# Substitutions in a nanobody designed against a Lishizhenia sulfurtransferase

The target is a rhodanese-related sulfurtransferase from Lishizhenia, or possibly one domain of it.

Target sequence: MGLLQKLFGPKTDFQALKDKGAILLDVRNPGEVKSAGIKAAINIPLQNLSSKEITKLKSKNKPVVCVCASGVRSNMAKSKLKAAGIDAYNGGAWSRMKPYFG

Starting nanobody, numbered sequentially rather than by an antibody scheme: EVQLVESGGGLVQAGGSLRLSCAASGSIADSLQMRWYRQAPGKQRELVASITSSGITYYVDSVKGRFTISRDNAENTLYLQMNSLKPEDTAVYYCWDYDLVSPDGEYWGQGTQVTVSS

Co-folded model of the target and the binder:
């Protein structure tokens, strides 16, 4: 990684996204969320993230931060939402978002 | 501010049915997800059922096949139909709604008591 990339590649500011009213979307299966998760997160499993759900999310006109267990499913969710024109971000593991979303 | 008011709780014998209602003071048409939780004495509040804006439902295993969550956007009301009630279903039942204007993105109702006698 070059020096210029280190100087100009800032990390995602999740606090700023929360301050803008970002929606936290947990794409894990409900059994995973039941045992551990953030209550304020909306839970829609990745396989159920249909065009109907995406349309409703888009209508809120807010950033969306996607989370899951490790970041893989949430990266896929982020890509799906971005393709629909949503300002979406990968928050990685759900526990990483506790300081921002509760 | 949206307020949620639960009703329909009461005392019922095992095997009986109850229908819980959660009336919202504002429109629920744009709610991303609504949920029912319950809290038995001495236990933590637990999820019972959830429903998304498009009608995708989830039920915990202990109530699956006996409980049905539904929402009526025209009446701004969330329902929980509870059939084949068991003493272990005894709890205070709470309605939950996600709302972007809340500090934590959620609203809670005050709860309605369900007591199932053997």
């Amino acid at each position: 990684m070059g020096l210029l990339q280190k100087l100009f590649g800032p990390k995602t500011d999740f606090q700023a996204l929360k301050d803008k009213g970002a929606i936290l979307l947990d794409v894990r299966n409900p059994g995973e969320v039941k045992s551990a998760g953030i209550k304020a997160a909306i839970n829609i499993p990745l396989q159920n993230l249909s065009s109907k759900e995406i349309t409703k999310l888009k209508s809120k006109n807010k950033p969306v931060v996607c989370v899951c267990a490790s970041g893989v499913r949430s990266n896929m969710a982020k890509s799906k939402l971005k393709a629909a024109g949503i300002d979406a971000y990968n928050g990685g593991a759900w526990s990483r978002m506790k300081p921002y979303f509760g | 501010e949206v307020q949620l008011v639960e009703s329909g709780g009461g005392l019922v014998q095992a095997g009986g049915s109850l229908r819980l209602s959660c009336a919202a003071s504002g429109s629920i048409a744009d709610s991303l997800q609504m949920r029912w939780y319950r809290q038995a004495p001495g236990k933590q509040r637990e999820l019972v059922a959830s429903i998304t804006s498009s009608g995708i439902t989830y039920y915990v295993d202990s109530v699956k096949g006996r409980f049905t969550i539904s929402r009526d956007n025209a009446e701004n009301t969330l329902y929980l139909q509870m059939n084949s009630l068991k003493p272990e279903d005894t709890a205070v039942y709470y309605c939950w709604d996600y709302d972007l204007v809340s500090p934590d993105g959620e609203y809670w109702g005050q709860g309605t008591q369900v007591t199932v006698s053997s």

All structures and binding outcomes here are computational predictions, and none comes from an assay.

## 1. L32V

Each variant is compared with the reference, the best design so far, which is initially the starting nanobody. L32V shortens a CDR1 leucine that rests against target I23, I42, K56, L57 and K60. On the prediction, I'd call it a heavy loser for binding. The variant has no reliable docked position. Valine is also hydrophobic, but probably lacks the reach to fill this patch.

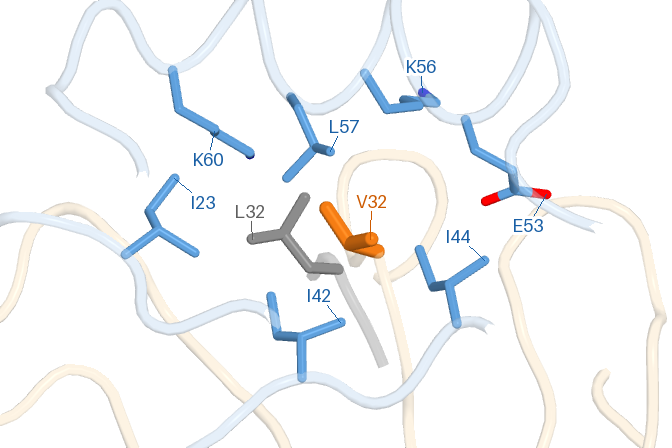
L32V near target I23, I42, K56, L57 and K60, with the old side chain gray, the new one orange and target residues blue. In every panel, a dashed line is a polar contact in that particular model; the text goes by what most predictions agree on, which may be fewer bonds.

## 2. D30G/Y58T

In CDR1, D30 forms a salt bridge with target K56 and a backbone hydrogen bond to K60. In CDR2, Y58 lies against target P30. When D30G/Y58T is modeled, the complex is destabilized, and its geometry becomes uncertain. Losing either the charge pair or the aromatic contact with proline could be responsible.

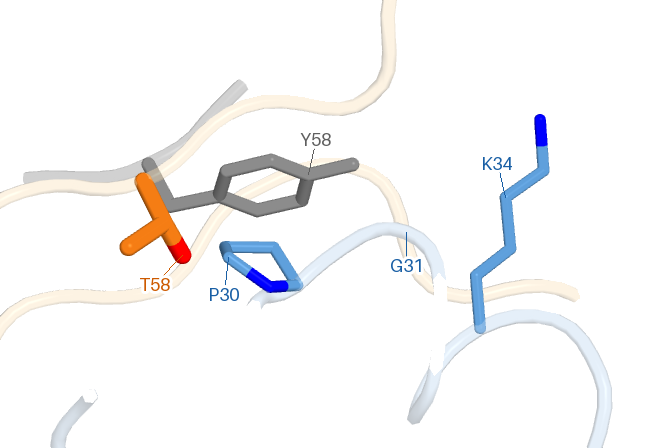
Y58T beside target P30, G31 and K34.

## 3. R35S/S54E

R35 in CDR1 hydrogen-bonds to the backbone of target K39 and A41, while S54 in CDR2 touches target K52 and hydrogen-bonds to E53. With R35S/S54E, predicted binding goes down sharply, and no dependable pose emerges. Serine is probably too short for arginine's bonds, and the new glutamate may repel E53, but the effects cannot be separated.

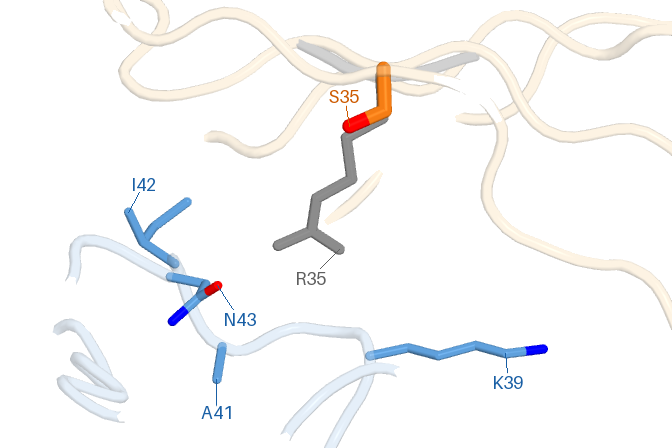
R35S overlaid on the reference pose, near target K39, A41, I42 and N43.

## 4. L32F/R35K

This variant puts a ring where L32 meets target I23, I42 and L57, and a lysine where R35 bonds to the target backbone. In this model, L32F/R35K appears to leave the binder far worse at binding, with no clear placement. Phenylalanine may crowd the patch, and lysine keeps arginine's charge without its spread of hydrogen-bond donors. Either could matter.

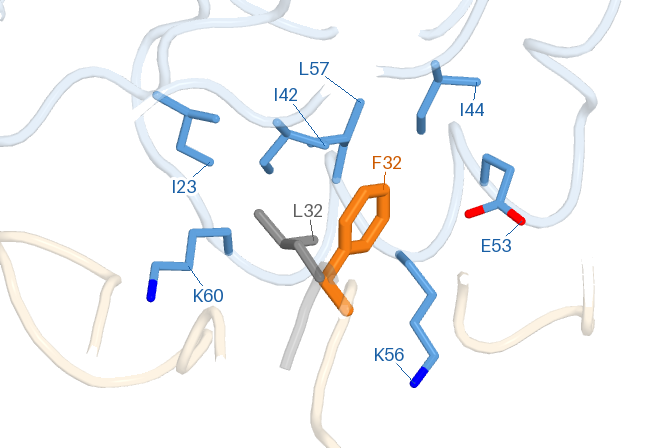
L32F among target I23, I42, I44, K56, L57 and K60.

## 5. L32D

L32D places a negative charge at the leucine that touches both the aliphatic target residues I23, I42 and L57 and the lysines K56 and K60. When it is introduced into the reference, predicted binding is greatly weakened, and the docking is unreliable. Burying a carboxylate against hydrophobic side chains probably costs more than nearby lysines can repay.

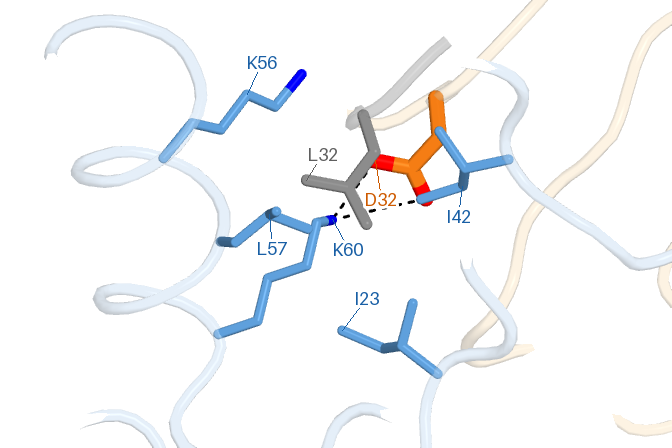
L32D with target I23, I42, K56, L57 and K60.

## 6. T52F/S53A

In CDR2, T52 touches and hydrogen-bonds to target E53, and S53 sits against target K56. T52F/S53A is predicted to be strongly unfavorable for binding. The model cannot place the variant with confidence. Both hydroxyls disappear and a bulky ring arrives, so lost polar interactions and crowding are both plausible causes.

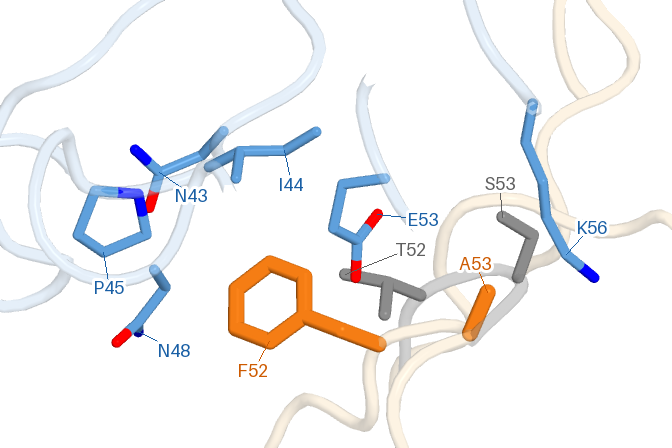
T52F/S53A near target I44, P45, N48, E53 and K56.

## 7. T52Y

T52Y changes only the threonine that bonds to target E53, moving its hydroxyl to the end of a ring. I'd call it a big loser for predicted binding, and it yields no trustworthy pose. Simply having a hydroxyl seems insufficient: tyrosine probably holds it too far out and needs more room than the site offers.

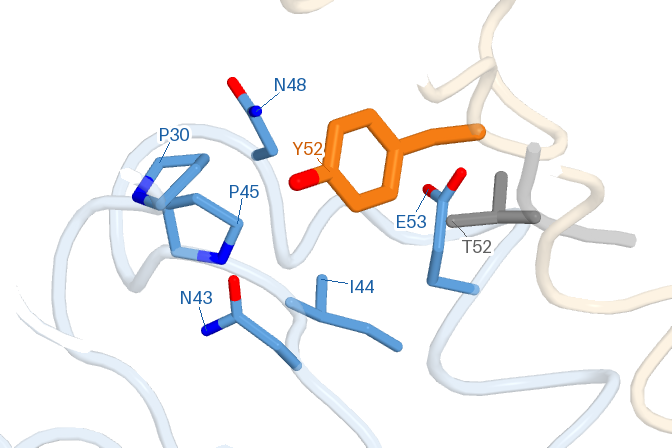
T52Y near target P30, I44, P45, N48 and E53.

## 8. I56N/Y98W

I56 in CDR2 leans on target E53, and Y98 in CDR3 leans on target I42. When I56N/Y98W is modeled, the complex is badly destabilized and has no settled arrangement. Asparagine offers less nonpolar surface, while tryptophan may not fit the tyrosine's space. The pair does not reveal which matters more.

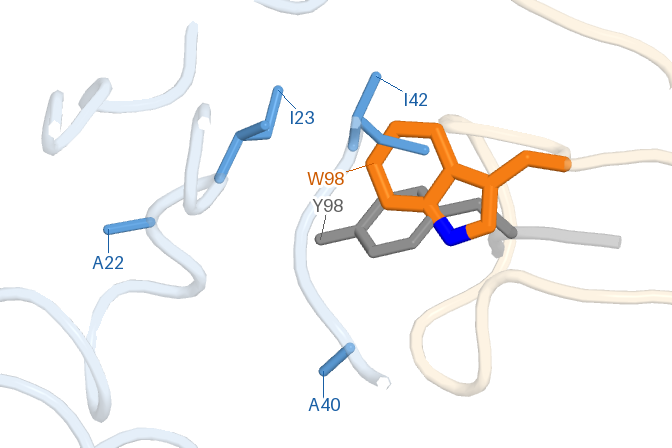
Y98W beside target A22, I23, A40 and I42.

## 9. S31G/Q33L

In CDR1, S31 only grazes target K60, whereas Q33 contacts target I42 and hydrogen-bonds to the backbone of N43. Predicted binding falls steeply with S31G/Q33L, leaving the pose unresolved. Leucine cannot make glutamine's hydrogen bond, which is a tempting explanation, but glycine could also loosen the loop that carries L32.

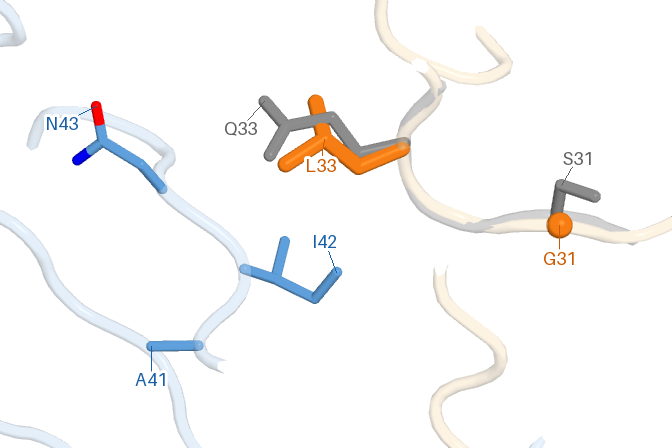
S31G/Q33L overlaid on the reference pose, near target A41, I42 and N43.

## 10. R35F

R35F replaces the arginine that bonds to the backbone of target K39 and A41 with a nonpolar ring. In this model, it appears to leave the binder about as good at binding as before, and it is not carried forward.

F35 merely brushes target A41 and I42. Binder Q33, Y58 and Y98 gain contacts with target N43, P45 and I23, respectively, while L100 leaves target I23 and K60, and P103 loses its backbone bond to target K18. The gains may offset the losses, and arginine's bonds do not appear essential.

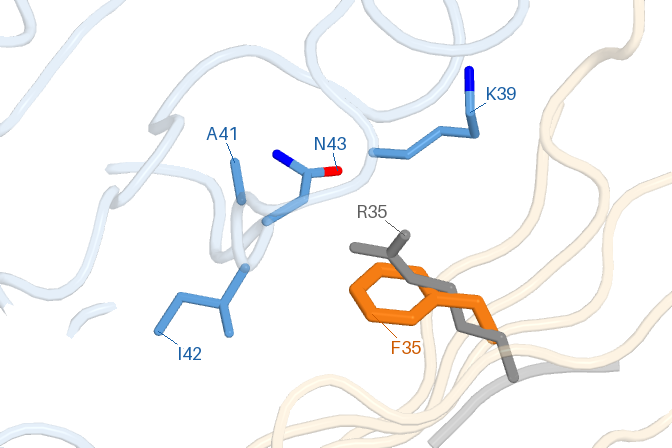
R35F next to target K39, A41, I42 and N43.

## 11. R35Y/I56K

Here tyrosine replaces R35, which bonds to target K39 and A41, and lysine replaces I56, which rests on target E53. When R35Y/I56K is introduced, predicted binding is severely weakened, with no convincing pose. Since phenylalanine is tolerated at 35, suspicion falls on the added hydroxyl or on the lysine. An opposite charge near E53 is no guarantee of benefit.

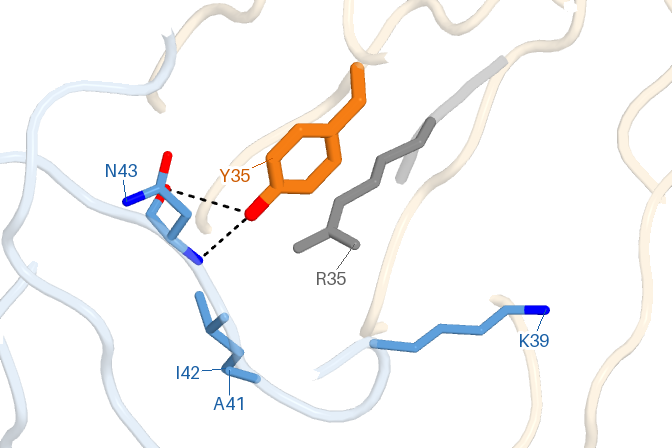
R35Y next to target K39, A41, I42 and N43.

## 12. S53I/L100R

S53 touches target K56, and L100 in CDR3 lies against target I23, K60 and K62. S53I/L100R is unfavorable for predicted binding, and the binder's position becomes doubtful. Arginine would bring positive charge toward the lysines, and isoleucine may crowd K56, though neither is tested alone.

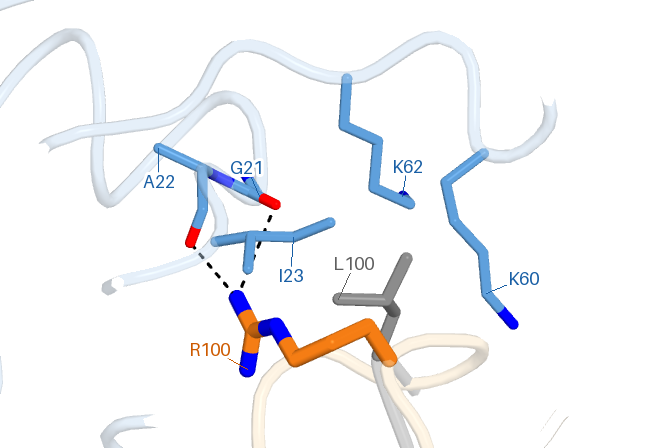
L100R near target G21, I23, K60 and K62.

## 13. D30G/Y58E

D30G again removes the salt bridge to target K56, now with glutamate replacing the Y58 ring on target P30. Going by the model, I'd call D30G/Y58E a major loser for binding, without a reliable pose. Its predicted loss exceeds that of D30G/Y58T, suggesting that glutamate suits this nonpolar contact less than threonine does, despite target K34 nearby.

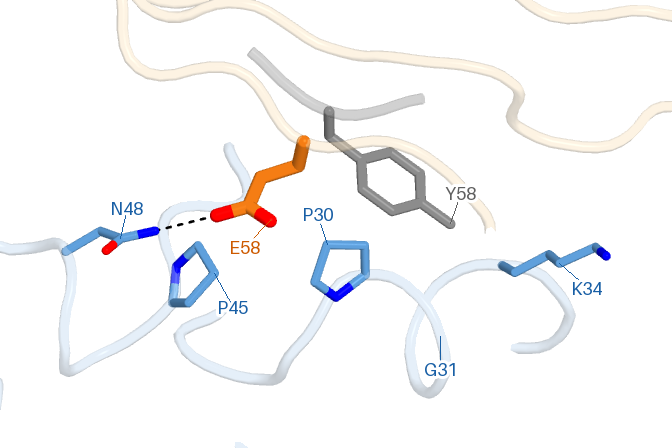
Y58E near target P30, G31, K34 and P45.

## 14. T52S/S54I

T52 and S54 both hydrogen-bond to target E53, and S54 also touches target K52. When T52S/S54I is modeled, the complex is strongly destabilized, and the docking is uncertain. Serine keeps a hydroxyl at 52, whereas isoleucine removes the one at 54. That lost bond is a likely cause, although threonine's methyl group may also count.

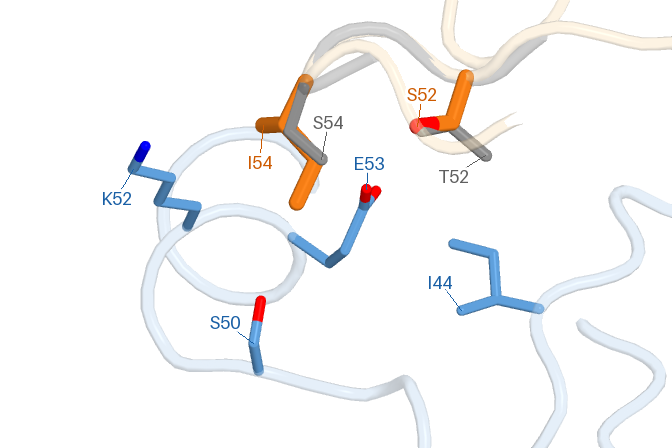
T52S/S54I overlaid on the reference pose, near target I44, S50, K52 and E53.

## 15. L100P

L100P puts proline in place of the CDR3 leucine that contacts target I23, K60 and K62. Predicted binding goes up, and this variant becomes the reference.

P100 keeps only the I23 contact, and binder Y98 now reaches I23 too. Binder I56 shifts from target E53 to N48, and P103 loses its backbone bond to target K18. These contacts do not readily explain the gain. Proline may restrain CDR3 in a shape that suits the target.

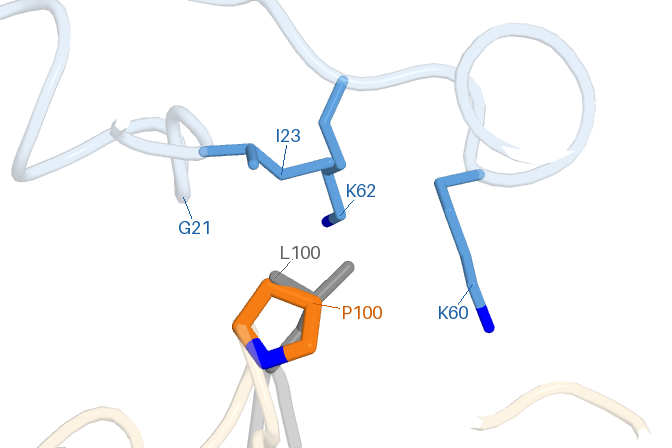
L100P near target G21, I23, K60 and K62.

## 16. Y58N

Y58N swaps the ring lying on target P30 for a small amide. In this model, it appears to leave the binder worse at binding than the L100P reference. N58 still touches P30, and binder D61 gains a salt bridge to target K34. That exposed charge pair probably cannot replace tyrosine's broad contact with proline.

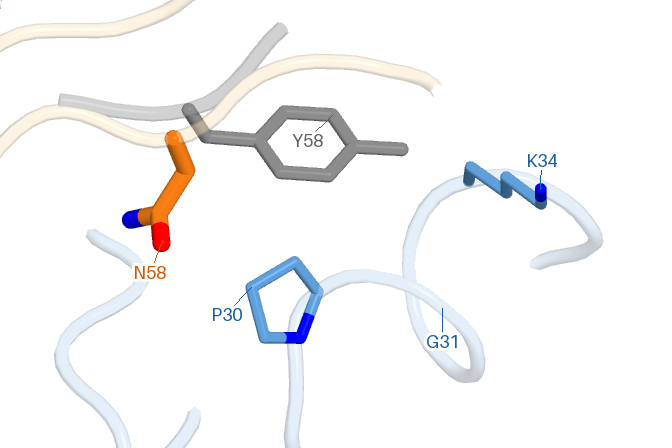
Y58N beside target P30, G31 and K34.

## 17. L32F

L32F now appears alone, enlarging the leucine that sits on target I23, I42 and L57. When it is introduced into the reference, predicted binding is drastically weakened, and no credible pose remains. The ring therefore needs no help from R35K to do damage, at least alongside P100. Together with valine and aspartate, it suggests a site selective for both shape and hydrophobicity.

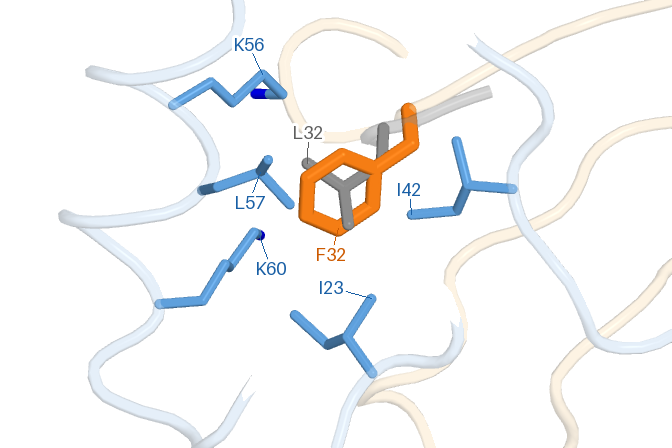
L32F with target I23, I42, K56, L57 and K60.

## 18. G105Q

G105Q adds a side chain to a CDR3 glycine that only skims target A40. It is predicted to be roughly neutral for binding and is not kept. Q105 hydrogen-bonds to the backbone of target A22, but that bond may do little more than pay for displacing water and ordering a flexible side chain.

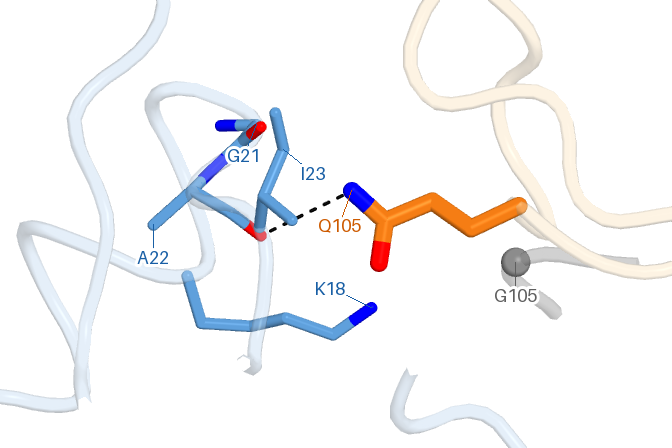
G105Q near target K18, G21, A22 and I23.

## 19. V101W/E106Y

In CDR3, V101 makes only slight contact with target K62, as does E106 with target K39. On the prediction, I'd call V101W/E106Y a big winner for binding, and it becomes the reference.

W101 lies against target G21 and K62 and hydrogen-bonds to the G21 backbone, while Y106 covers target K39 and A40. Binder I56 returns to target E53. The gain comes despite losing D30's salt bridge and A29's backbone bond to target K56, along with R35's bond to K39. The rings probably help by covering loop surface and the nonpolar stems of lysines, but neither can be credited separately.

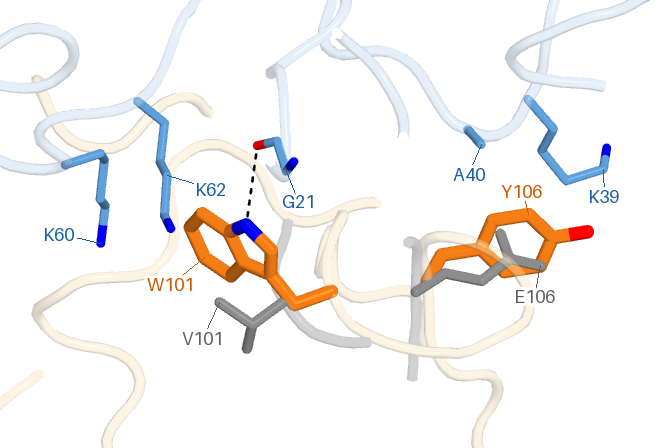
V101W/E106Y near target G21, K39, A40 and K62.

## What the predictions favor

The best design overall carries L100P/V101W/E106Y. Its predicted binding is far better than the starting nanobody's, and its interface is modeled with confidence.

Final sequence: EVQLVESGGGLVQAGGSLRLSCAASGSIADSLQMRWYRQAPGKQRELVASITSSGITYYVDSVKGRFTISRDNAENTLYLQMNSLKPEDTAVYYCWDYDPWSPDGYYWGQGTQVTVSS

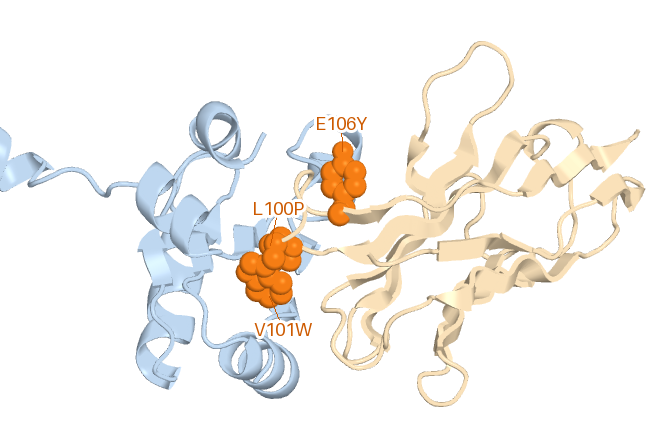
The whole final complex, with the target pale blue, the binder pale orange and side chains that differ from the start as orange spheres.

The predictions favor leucine at binder position 32, on the hydrophobic patch of target I23, I42 and L57. Beside it, Q33 and Y98 contact target I42 and hydrogen-bond to the target backbone. In CDR2, they favor small hydroxyl side chains at 52 and 54 for target E53, and tyrosine at 58 for target P30. The case for Q33, S54 and Y98 rests on contacts and paired substitutions, so it is less certain.

In CDR3, they favor proline at 100 and the aromatic pair W101 and Y106 against the target loops around G21, K39 and K62. Positions 35 and 105 allow some change without predicted gain.

The models argue against valine, phenylalanine or aspartate at 32, bulky rings at 52 and giving up the ring at 58. They also caution against judging a design by added salt bridges or hydrogen bonds alone, since close nonpolar fit often seems to count for more on this target.